Q: The target is a Glyoxalase/Bleomycin resistance/Dioxygenase superfamily protein from Actinomycetes: MRVIQVAQHAEDLQRAAEFYSWLLGVGPTAVFDPPGLLFFDLDGIRLLLERGAPRALLYLEVPDVRELAEQLQGRGVEVVAEPHVIFSHSDALLGPQGTDEWMAFIKDSEGNTVGLVSQLPALPPPMTPGA

The starting antibody Fv, numbered sequentially along its heavy (H:) and light (L:) chains, is: VH: EVQLVESGGGLVQPGRSLRLSCTASGFTFSDYDMSWVRQAPGKGLEWVAEITIKLNNYHTEYAESVKGRFTISRDDSKSIVYLQMNSLRTEDTALYYCTRLDYDKDDKYTYLRGGMDVWGKGTTVTVSS VL: DIQMTQSPSSVSASVGDRVTITCRASQSVFTRVNWYQQKPGKAPKLLIYAANKLQSGVPSRFSGSGSGTDFTLTISSLQPEDFASYFCQQSLFLTWTFGGGTKVEME

Computed backbone of the complex, before any changes:
């Protein structure tokens, strides 16, 4: 059994299509209106946006959430929680060993909270300033 | 000032390869998605391929008619976009335009593509035996 | 692929005429339709983006309307420099498509 589709609430499908096209860097895979279905591909999983869906909390993996959050904030996207380390992976149980789990939370165009996640190598010890 | 200059067109036989180049000037090239559009003699416009910016991981898309044969790429340090055309067919004969894609900046969340706001003059590719 | 069906394929008109060109998408593209003008021997020029927004430097006699599947380009009073071919184009989906074009000719 695997996830094949996730649904997210969208009140205005055009506004959602514009927001997610920009965020994901690709356009939708299909639009059916009527009945009002907007699809994106999330690496083989269908993202369905529709008015009838309940709000979901989706966590999207991004290369570096610290860089993306700065860009999003500069473009007027509400950042609900700034990038921060949630957990350090000392083993491989929940993510790559030796990485820190960085998260930020934003509001999408439809008012949903969306998690942004990066698993980044733990930083080396800081260099001595002025050396 | 803002300018796109295509080069690399010519006469080639079917089955051969050709590489087009498009040199950009007068704007920050790395901020813009780029594309290729072609026009066969006496015909309309046909979108060929697109490449996005570094932020979008240089994602590429292709028209079905060229998928698997053409490859779009870019070199941001040189401000050049390329179109590698392999296994050329007579139906690929056209004037090839390089285009810059602008973004719709009229509302708070609108970083979506507006239109192809800058076009080069094109380079002619003729595929004939 | 999304098809963009443009009509008419040609129109004969006189200076001062109101000219309307239509474009139909095979499925909803919301407002993601652009219009281009192409004069003989020249590269296309963007006129309208996002269905109804006028590109900088384009005369106000050009206007666009529509959403979903049906779109129009209107030239309110045709000028001598407006005799050209016009193309619609959708920019929503992964692959982009142009309409077949409309040639506006002097009567």
């Amino acid at each position: 059994m695997r996830v094949i589709q996730v649904a997210q609430h969208a009140e205005d499908l055009q506004r959602a299509a514009e927001f997610y096209s920009w965020l994901l860097g690709v356009g939708p895979t299909a639009v059916f209106d009527p009945p009002g279905l907007l699809f994106f591909d999330l690496d083989g999983i269908r993202l369905l946006l529709e008015r009838g869906a309940p709000r979901a909390l989706l966590y999207l993996e991004v290369p570096d959430v610290r860089e993306l959050a700065e860009q999003l904030q500069g473009r007027g996207v509400e950042v609900v929680a700034e990038p921060h380390v949630i957990f350090s992976h000392s083993d491989a149980l929940l993510g790559p060993q030796g990485t820190d789990e960085w998260m930020a939370f934003i509001k999408d165009s439809e008012g949903n909270t969306v998690g942004l996640v990066s698993q980044l190598p733990a930083l080396p010890p800081p260099m001595t300033p002025g050396a | 000032e803002v300018q796109l200059v295509e080069s690399g067109g010519g006469l080639v036989q079917p089955g051969r390869s050709l590489r087009l180049s498009c040199t950009a000037s007068g704007f920050t090239f790395s901020d813009y998605d780029m594309s290729w559009v072609r026009q066969a003699p006496g015909k309309g416009l046909e979108w060929v391929a697109e490449i996005t910016i570094k932020l979008n991981n240089y994602h590429t898309e292709y028209a079905e008619s060229v998928k698997g044969r053409f490859t779009i790429s870019r070199d941001d340090s040189k401000s050049i976009v390329y179109l590698q055309m392999n296994s050329l067919r007579t139906e690929d004969t056209a004037l090839y335009y390089c285009t810059r894609l602008d973004y719709d900046k009229d509302d708070k969340y609108t970083y979506l593509r507006g239109g192809m706001d800058v076009w080069g003059k094109g380079t002619t590719v003729t595929v004939s035996s | 692929d999304i098809q963009m069906t443009q009509s008419p394929s040609s129109v004969s008109a006189s200076v001062g005429d109101r000219v309307t060109i239509t474009c139909r998408a095979s499925q909803s593209v919301f407002t993601r339709v652009n219009w281009y003008q192409q004069k003989p021997g020249k590269a296309p020029k963007l006129l309208i983006y996002a269905a109804n927004k006028l590109q900088s430097g384009v005369p106000s006699r050009f206007s666009g309307s529509g959403s979903g599947t049906d779109f129009t380009l209107t030239i309110s009073s045709l000028q001598p420099e407006d005799f050209a071919s016009y193309f619609c184009q959708q920019s929503l989906f992964l692959t982009w498509t142009f309409g077949g074009g409309t040639k506006v000719e002097m009567e």

A: All structures and effects of sequence changes discussed here are computed predictions, not measurements.

Q: Does H:D33W + H:Y109F weaken or strengthen binding to the target?

A: It is predicted to strengthen it, and this variant becomes the incumbent. Neither original residue has a steady target contact. H:W33, in CDR-H1, now rests against target S21, W22 and G25, while H:F109, in CDR-H3, meets target V77. The added nonpolar contact probably outweighs a few losses elsewhere, including a hydrogen bond from L:Q27 to the backbone of target V31. Neither replacement can be credited alone.

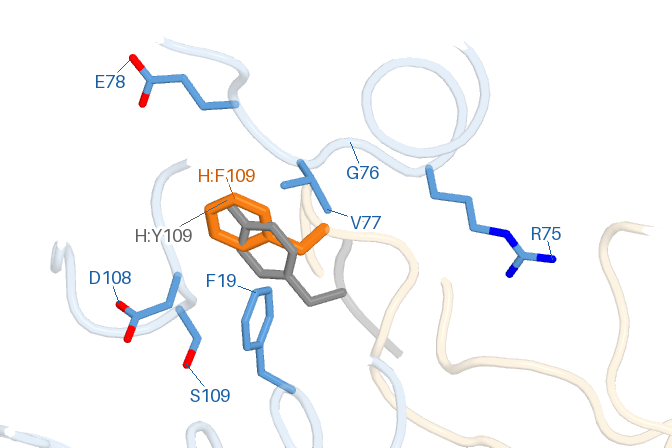
H:Y109F near target R75, G76 and V77, with the old side chain gray, the new one orange and target residues blue. The close-ups each come from a single predicted structure, whose polar contacts are dashed; the text goes by what most predictions agree on, which may be fewer bonds.

Q: Would H:L55W + L:F30S bind more weakly than the incumbent, or more strongly?

A: Far more weakly, the prediction says. In the incumbent, H:L55 of CDR-H2 sits against target W22, L23, L68 and L72, and L:F30 of CDR-L1 covers target L13, Q14 and V31. The variant cannot be placed reliably. Tryptophan may crowd the first patch, or serine may leave the second uncovered.

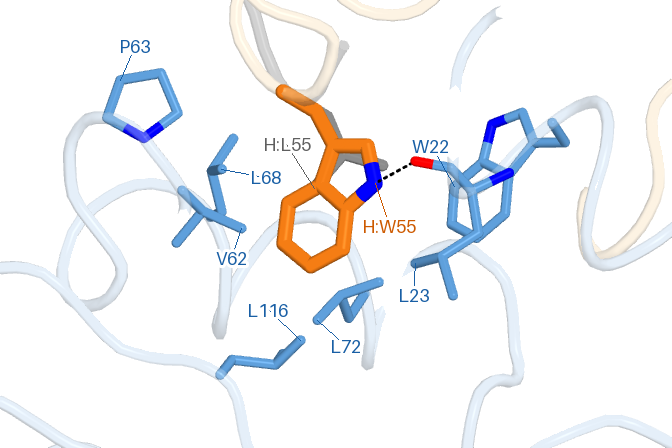
H:L55W beside target W22, L23, L68 and L72.

Q: If we introduce H:W33R, should we expect the binder to improve?

A: No, expect no meaningful change, so tryptophan stays. Arginine only grazes target S21, W22 and G25, where the ring packs. However, H:L55 regains contact with target Q71 and L:Q27 recovers its hydrogen bond, which may compensate.

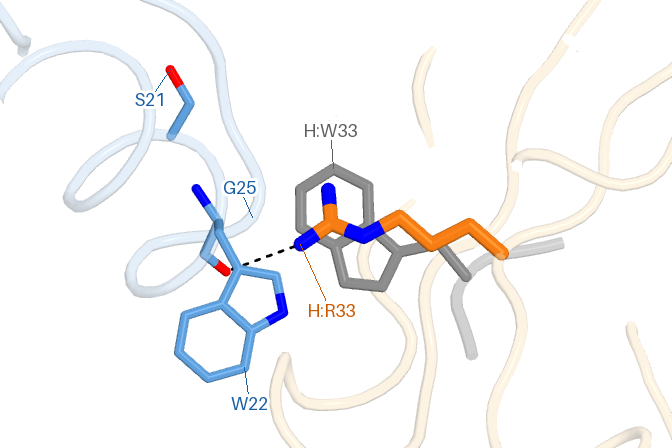
H:W33R beside target S21, W22 and G25.

Q: Is L:T31I + L:R32G worse at binding than the incumbent?

A: Yes, it is predicted to be much worse. In the incumbent's CDR-L1, L:T31 hydrogen-bonds to target Q14 through both side chain and backbone, and L:R32 forms a salt bridge with target E18. No dependable complex emerges for the variant, plausibly because it lacks both the hydroxyl and the positive charge that suit this polar helix face.

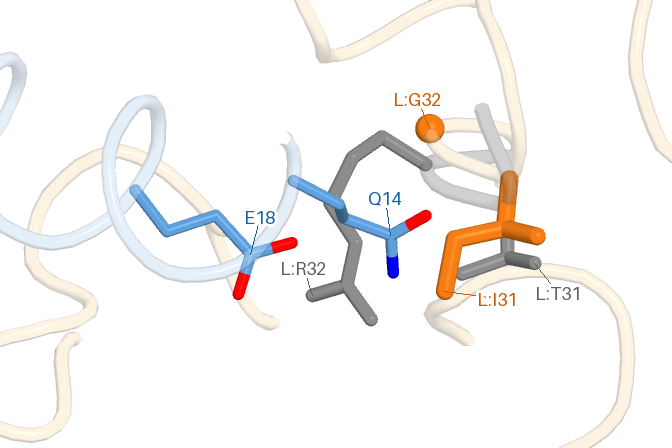
L:T31I + L:R32G, laid onto the earlier design's pose, with target Q14 and E18.

Q: In deciding what to keep, should we expect H:F109L + L:F93Y to bind worse than the incumbent?

A: Yes, expect far worse. The incumbent has H:F109 against target V77 and L:F93, in CDR-L3, against target P28 and V31. The variant's position is too uncertain to show whether the lost ring or the added hydroxyl is responsible.

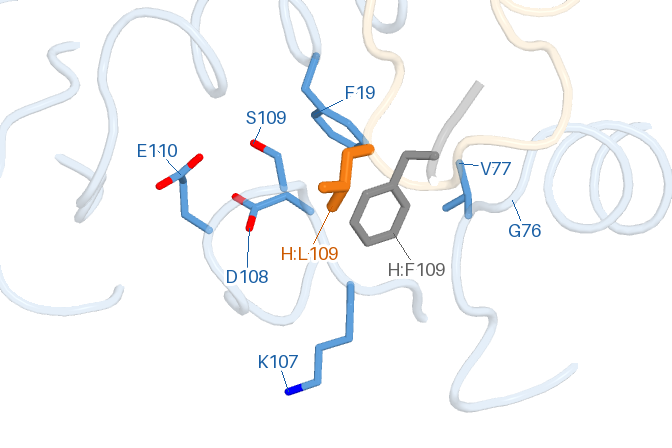
H:F109L, laid onto the earlier design's pose, near target F19, G76 and V77.

Q: Does H:N56T weaken or strengthen binding?

A: It sharply weakens predicted binding. H:N56, in CDR-H2, hydrogen-bonds to the backbone of target W22 and L23 near a helix end and touches target L24 and G25. With threonine, the binder finds no convincing placement. Its short, branched side chain probably cannot reproduce the amide's bonds.

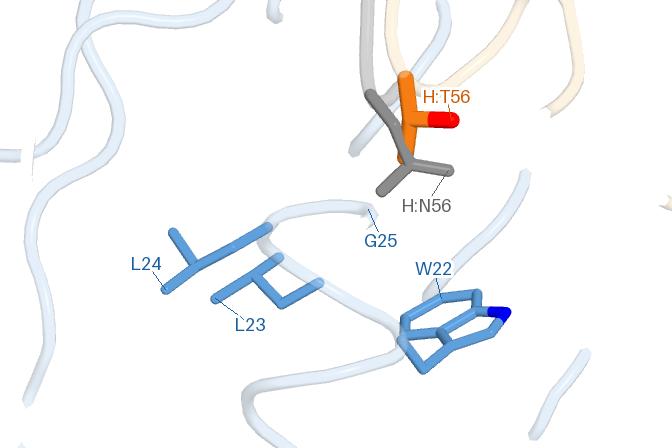
H:N56T beside target W22, L23, L24 and G25.

Q: Would H:N56Q + H:Y111L bind more weakly than the incumbent, or more strongly?

A: More strongly, by prediction, and both replacements carry forward. H:Q56 retains an amide, the hydrogen bond to target W22's backbone and the contact with target G25, though the bond to target L23 goes. In CDR-H3, H:Y111 contacts only target W22, whereas H:L111 also reaches target F19. Leucine may fit better against these two aromatic rings, but its contribution is not isolated.

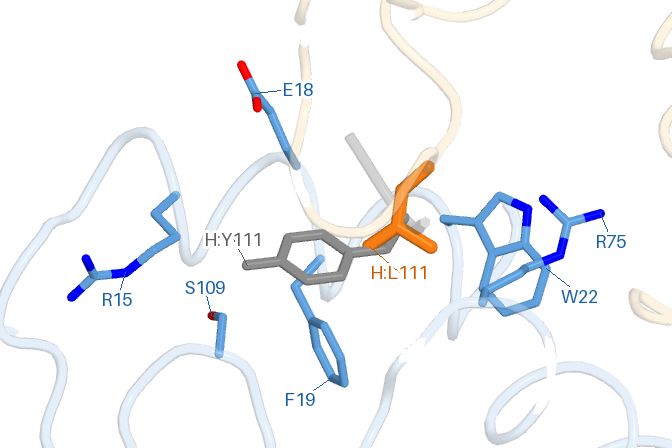
H:Y111L near target E18, F19, W22 and R75.

Q: With H:Q56V + H:L112I, should we expect an improvement?

A: No, expect a steep decline. Valine has no side-chain group to replace the hydrogen bond from H:Q56 to target W22. H:L112 only brushes that same tryptophan in the incumbent, so the lost amide seems the likelier cause, although there is no trustworthy structure of the variant to check.

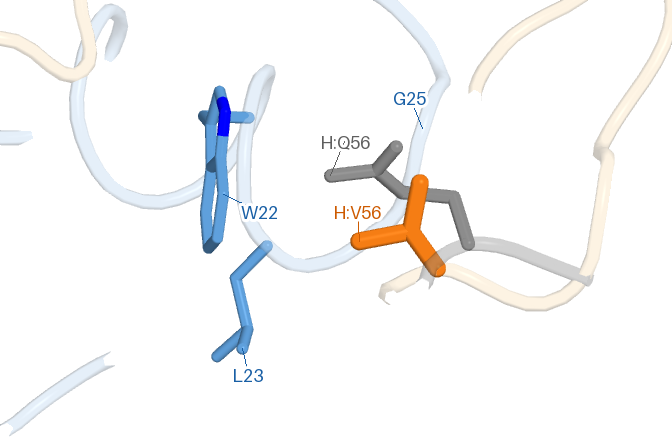
H:Q56V beside target W22, L23 and G25.

Q: Is H:W33D + H:L111Y worse at binding than the incumbent?

A: Yes, its computed binding is far worse. Both positions return to their starting residues, giving up the tryptophan on target G25 and the leucine on target F19 and W22. The resulting complex is uncertain, but more polar side chains may suit these surfaces less well.

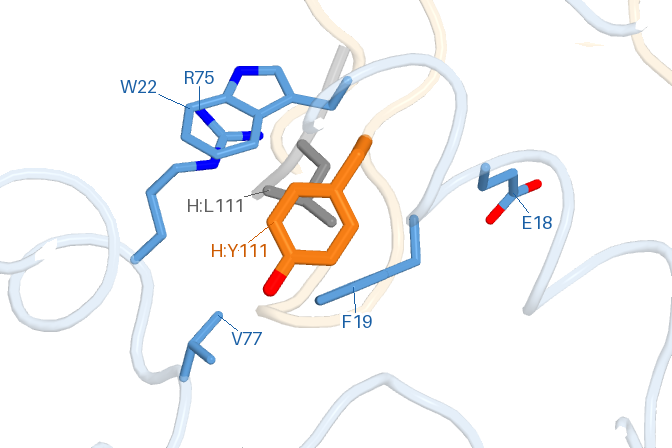
H:L111Y near target F19, W22, R75 and V77.

Q: Should H:W33D + H:F109L bind worse than the incumbent?

A: Yes, it is expected to be much worse. It removes the rings that lie on target G25 and on target G76 and V77, and no reliable arrangement remains. Since arginine is tolerated at H:33 in an earlier background, losing tryptophan may not be the whole explanation. Aspartate's charge or short reach could matter, as could leucine at H:109.

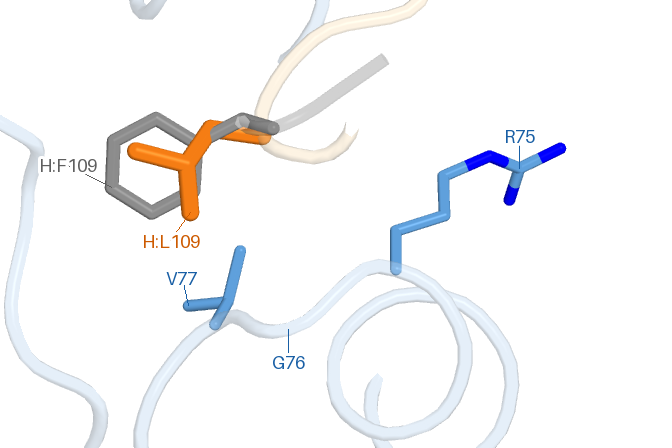
H:F109L beside target R75, G76 and V77.

Q: Does H:L55V weaken or strengthen binding?

A: It strengthens modelled binding, giving a new incumbent. Valine keeps leucine's contacts with target W22, L68 and Q71 and adds target E67, which H:K54 now touches too. H:D31 gains a hydrogen bond to target Q71 and, through its own backbone, another to target R75, while L:Q27 loses its bond to target V31. The smaller side chain may let the heavy chain settle closer to this helix.

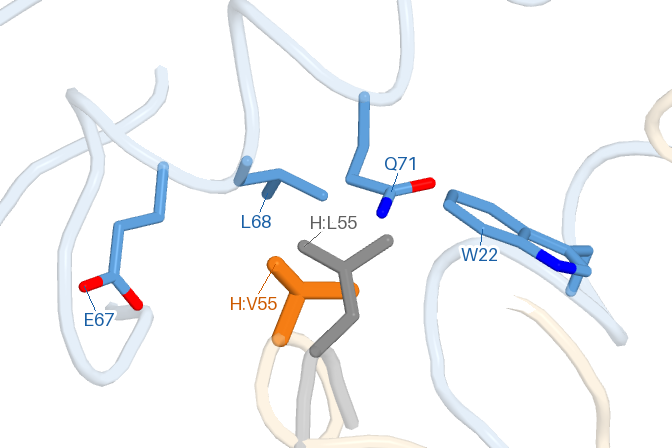
H:L55V among target W22, E67, L68 and Q71.

Q: Would H:Q56V alone bind more weakly than the incumbent, or more strongly?

A: Far more weakly, according to the prediction. Glutamine bonds to target W22's backbone and lies against target G25, while valine leaves the binder without a credible docking position. As with threonine earlier, a branched side chain lacking an amide seems poorly matched to this exposed backbone.

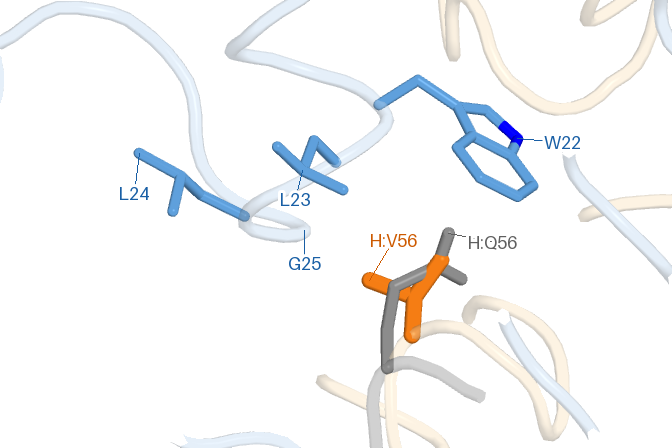
H:Q56V, laid onto the earlier design's pose, with target W22, L23, L24 and G25.

Q: If we introduce H:L111I + L:Q27R, should the binder improve?

A: No, expect a large decline. H:L111 now nestles among target F19, W22, R75 and V77, whereas L:Q27, in CDR-L1, only skims target A30 and V31. Isoleucine branches nearer the backbone and may fit leucine's niche badly. With the variant's placement unresolved, though, the arginine cannot be ruled out.

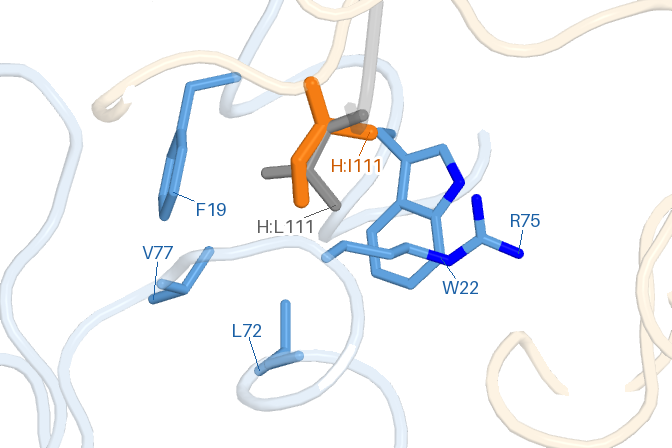
H:L111I among target F19, W22, R75 and V77.

Q: Is H:R113H + L:F93Y worse at binding than the incumbent?

A: No, it is predicted to be better, and it takes over as incumbent. The contacts do not explain why. Neither residue at H:113, in CDR-H3, steadily touches the target, and L:Y93 lies on target P28 and V31 just as phenylalanine does. Tyrosine's acceptance here hints that H:F109L is the trouble in their earlier pairing, although the background differs.

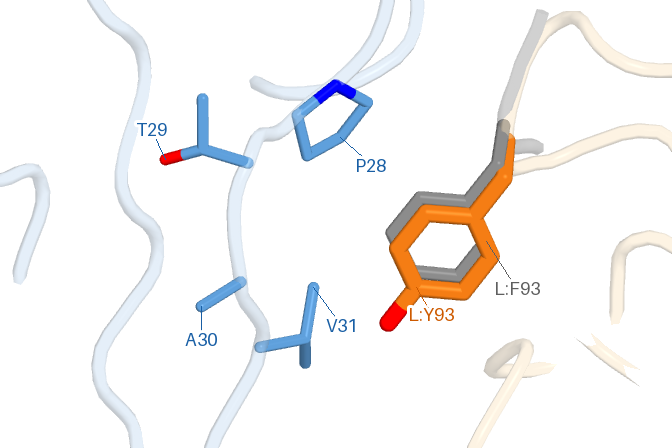
L:F93Y beside target P28, T29, A30 and V31.

Q: As a candidate to keep, should H:L111M + L:Y93E bind worse than the incumbent?

A: Yes, far worse in the prediction. Methionine holds on to target F19 and W22 but loses leucine's contacts with target R75 and V77. Glutamate makes no steady contact where tyrosine covers target P28 and V31, probably because a charged group suits that nonpolar patch poorly. Either loss could contribute.

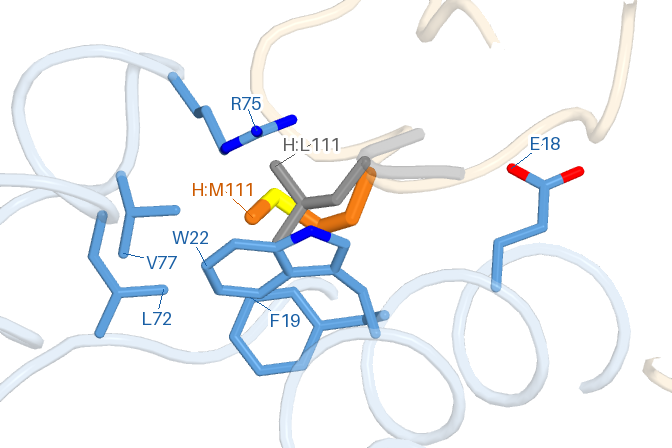
H:L111M near target F19, W22, R75 and V77.

Q: Does H:F109V + H:T110M weaken or strengthen binding?

A: It is predicted to weaken it. In this incumbent, H:F109 lies against target R15 and S109, and H:T110 hydrogen-bonds to target E18. Valine merely grazes target R75, G76 and V77, while methionine bonds through its backbone to target R75 instead. H:Y103 also loses target R75, and H:L111 loses target V77. CDR-H3 appears to rearrange at a cost that the new bonds, including one from L:Y93 to target V31's backbone, do not repay.

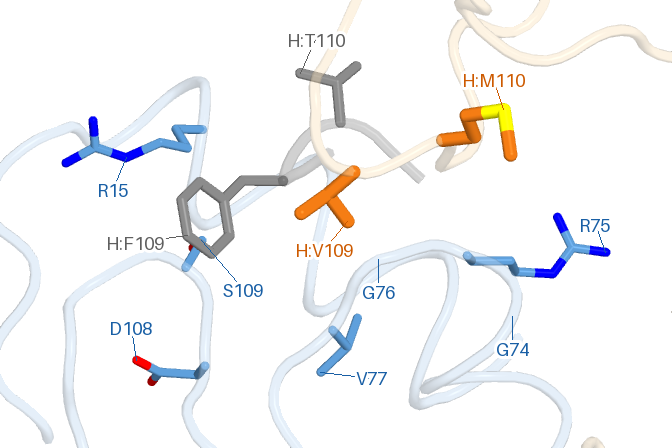
H:F109V + H:T110M near target R15, R75, G76, V77 and S109.

Q: Which design is best overall?

A: The one carrying H:D33W + H:L55V + H:N56Q + H:Y109F + H:Y111L + H:R113H + L:F93Y. Its interface is confidently modelled, and it is predicted to bind far better than the start: VH: EVQLVESGGGLVQPGRSLRLSCTASGFTFSDYWMSWVRQAPGKGLEWVAEITIKVQNYHTEYAESVKGRFTISRDDSKSIVYLQMNSLRTEDTALYYCTRLDYDKDDKFTLLHGGMDVWGKGTTVTVSS VL: DIQMTQSPSSVSASVGDRVTITCRASQSVFTRVNWYQQKPGKAPKLLIYAANKLQSGVPSRFSGSGSGTDFTLTISSLQPEDFASYFCQQSLYLTWTFGGGTKVEME

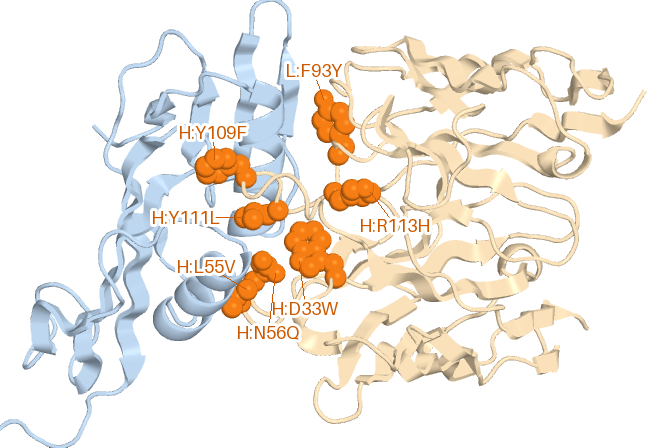
The whole final complex, with the target pale blue, the binder pale orange and side chains that differ from the start as orange spheres.

Q: What does this target want from a binder?

A: The predictions favor well-fitted nonpolar side chains around target W22: a compact valine at H:55, a leucine at H:111 that also reaches target F19, R75 and V77, and tryptophan at H:33, though arginine does about as well in one background. They also favor an amide at H:56 to bond with the target's backbone, and aromatic rings at H:109, L:30 and L:93.

Polar partners surround this core. L:R32 and H:T110 engage target E18, L:T31 bonds to target Q14, H:D31 bonds to target Q71 and R75, and H:K54 forms a salt bridge with target E67.

The clearest thing to avoid is threonine or valine at H:56. Evidence from paired replacements, which is less certain, also argues against tryptophan at H:55, aspartate at H:33, smaller aliphatic residues at H:109, even close substitutes for H:L111, glutamate at L:93, and stripping CDR-L1 of its ring or polar contacts.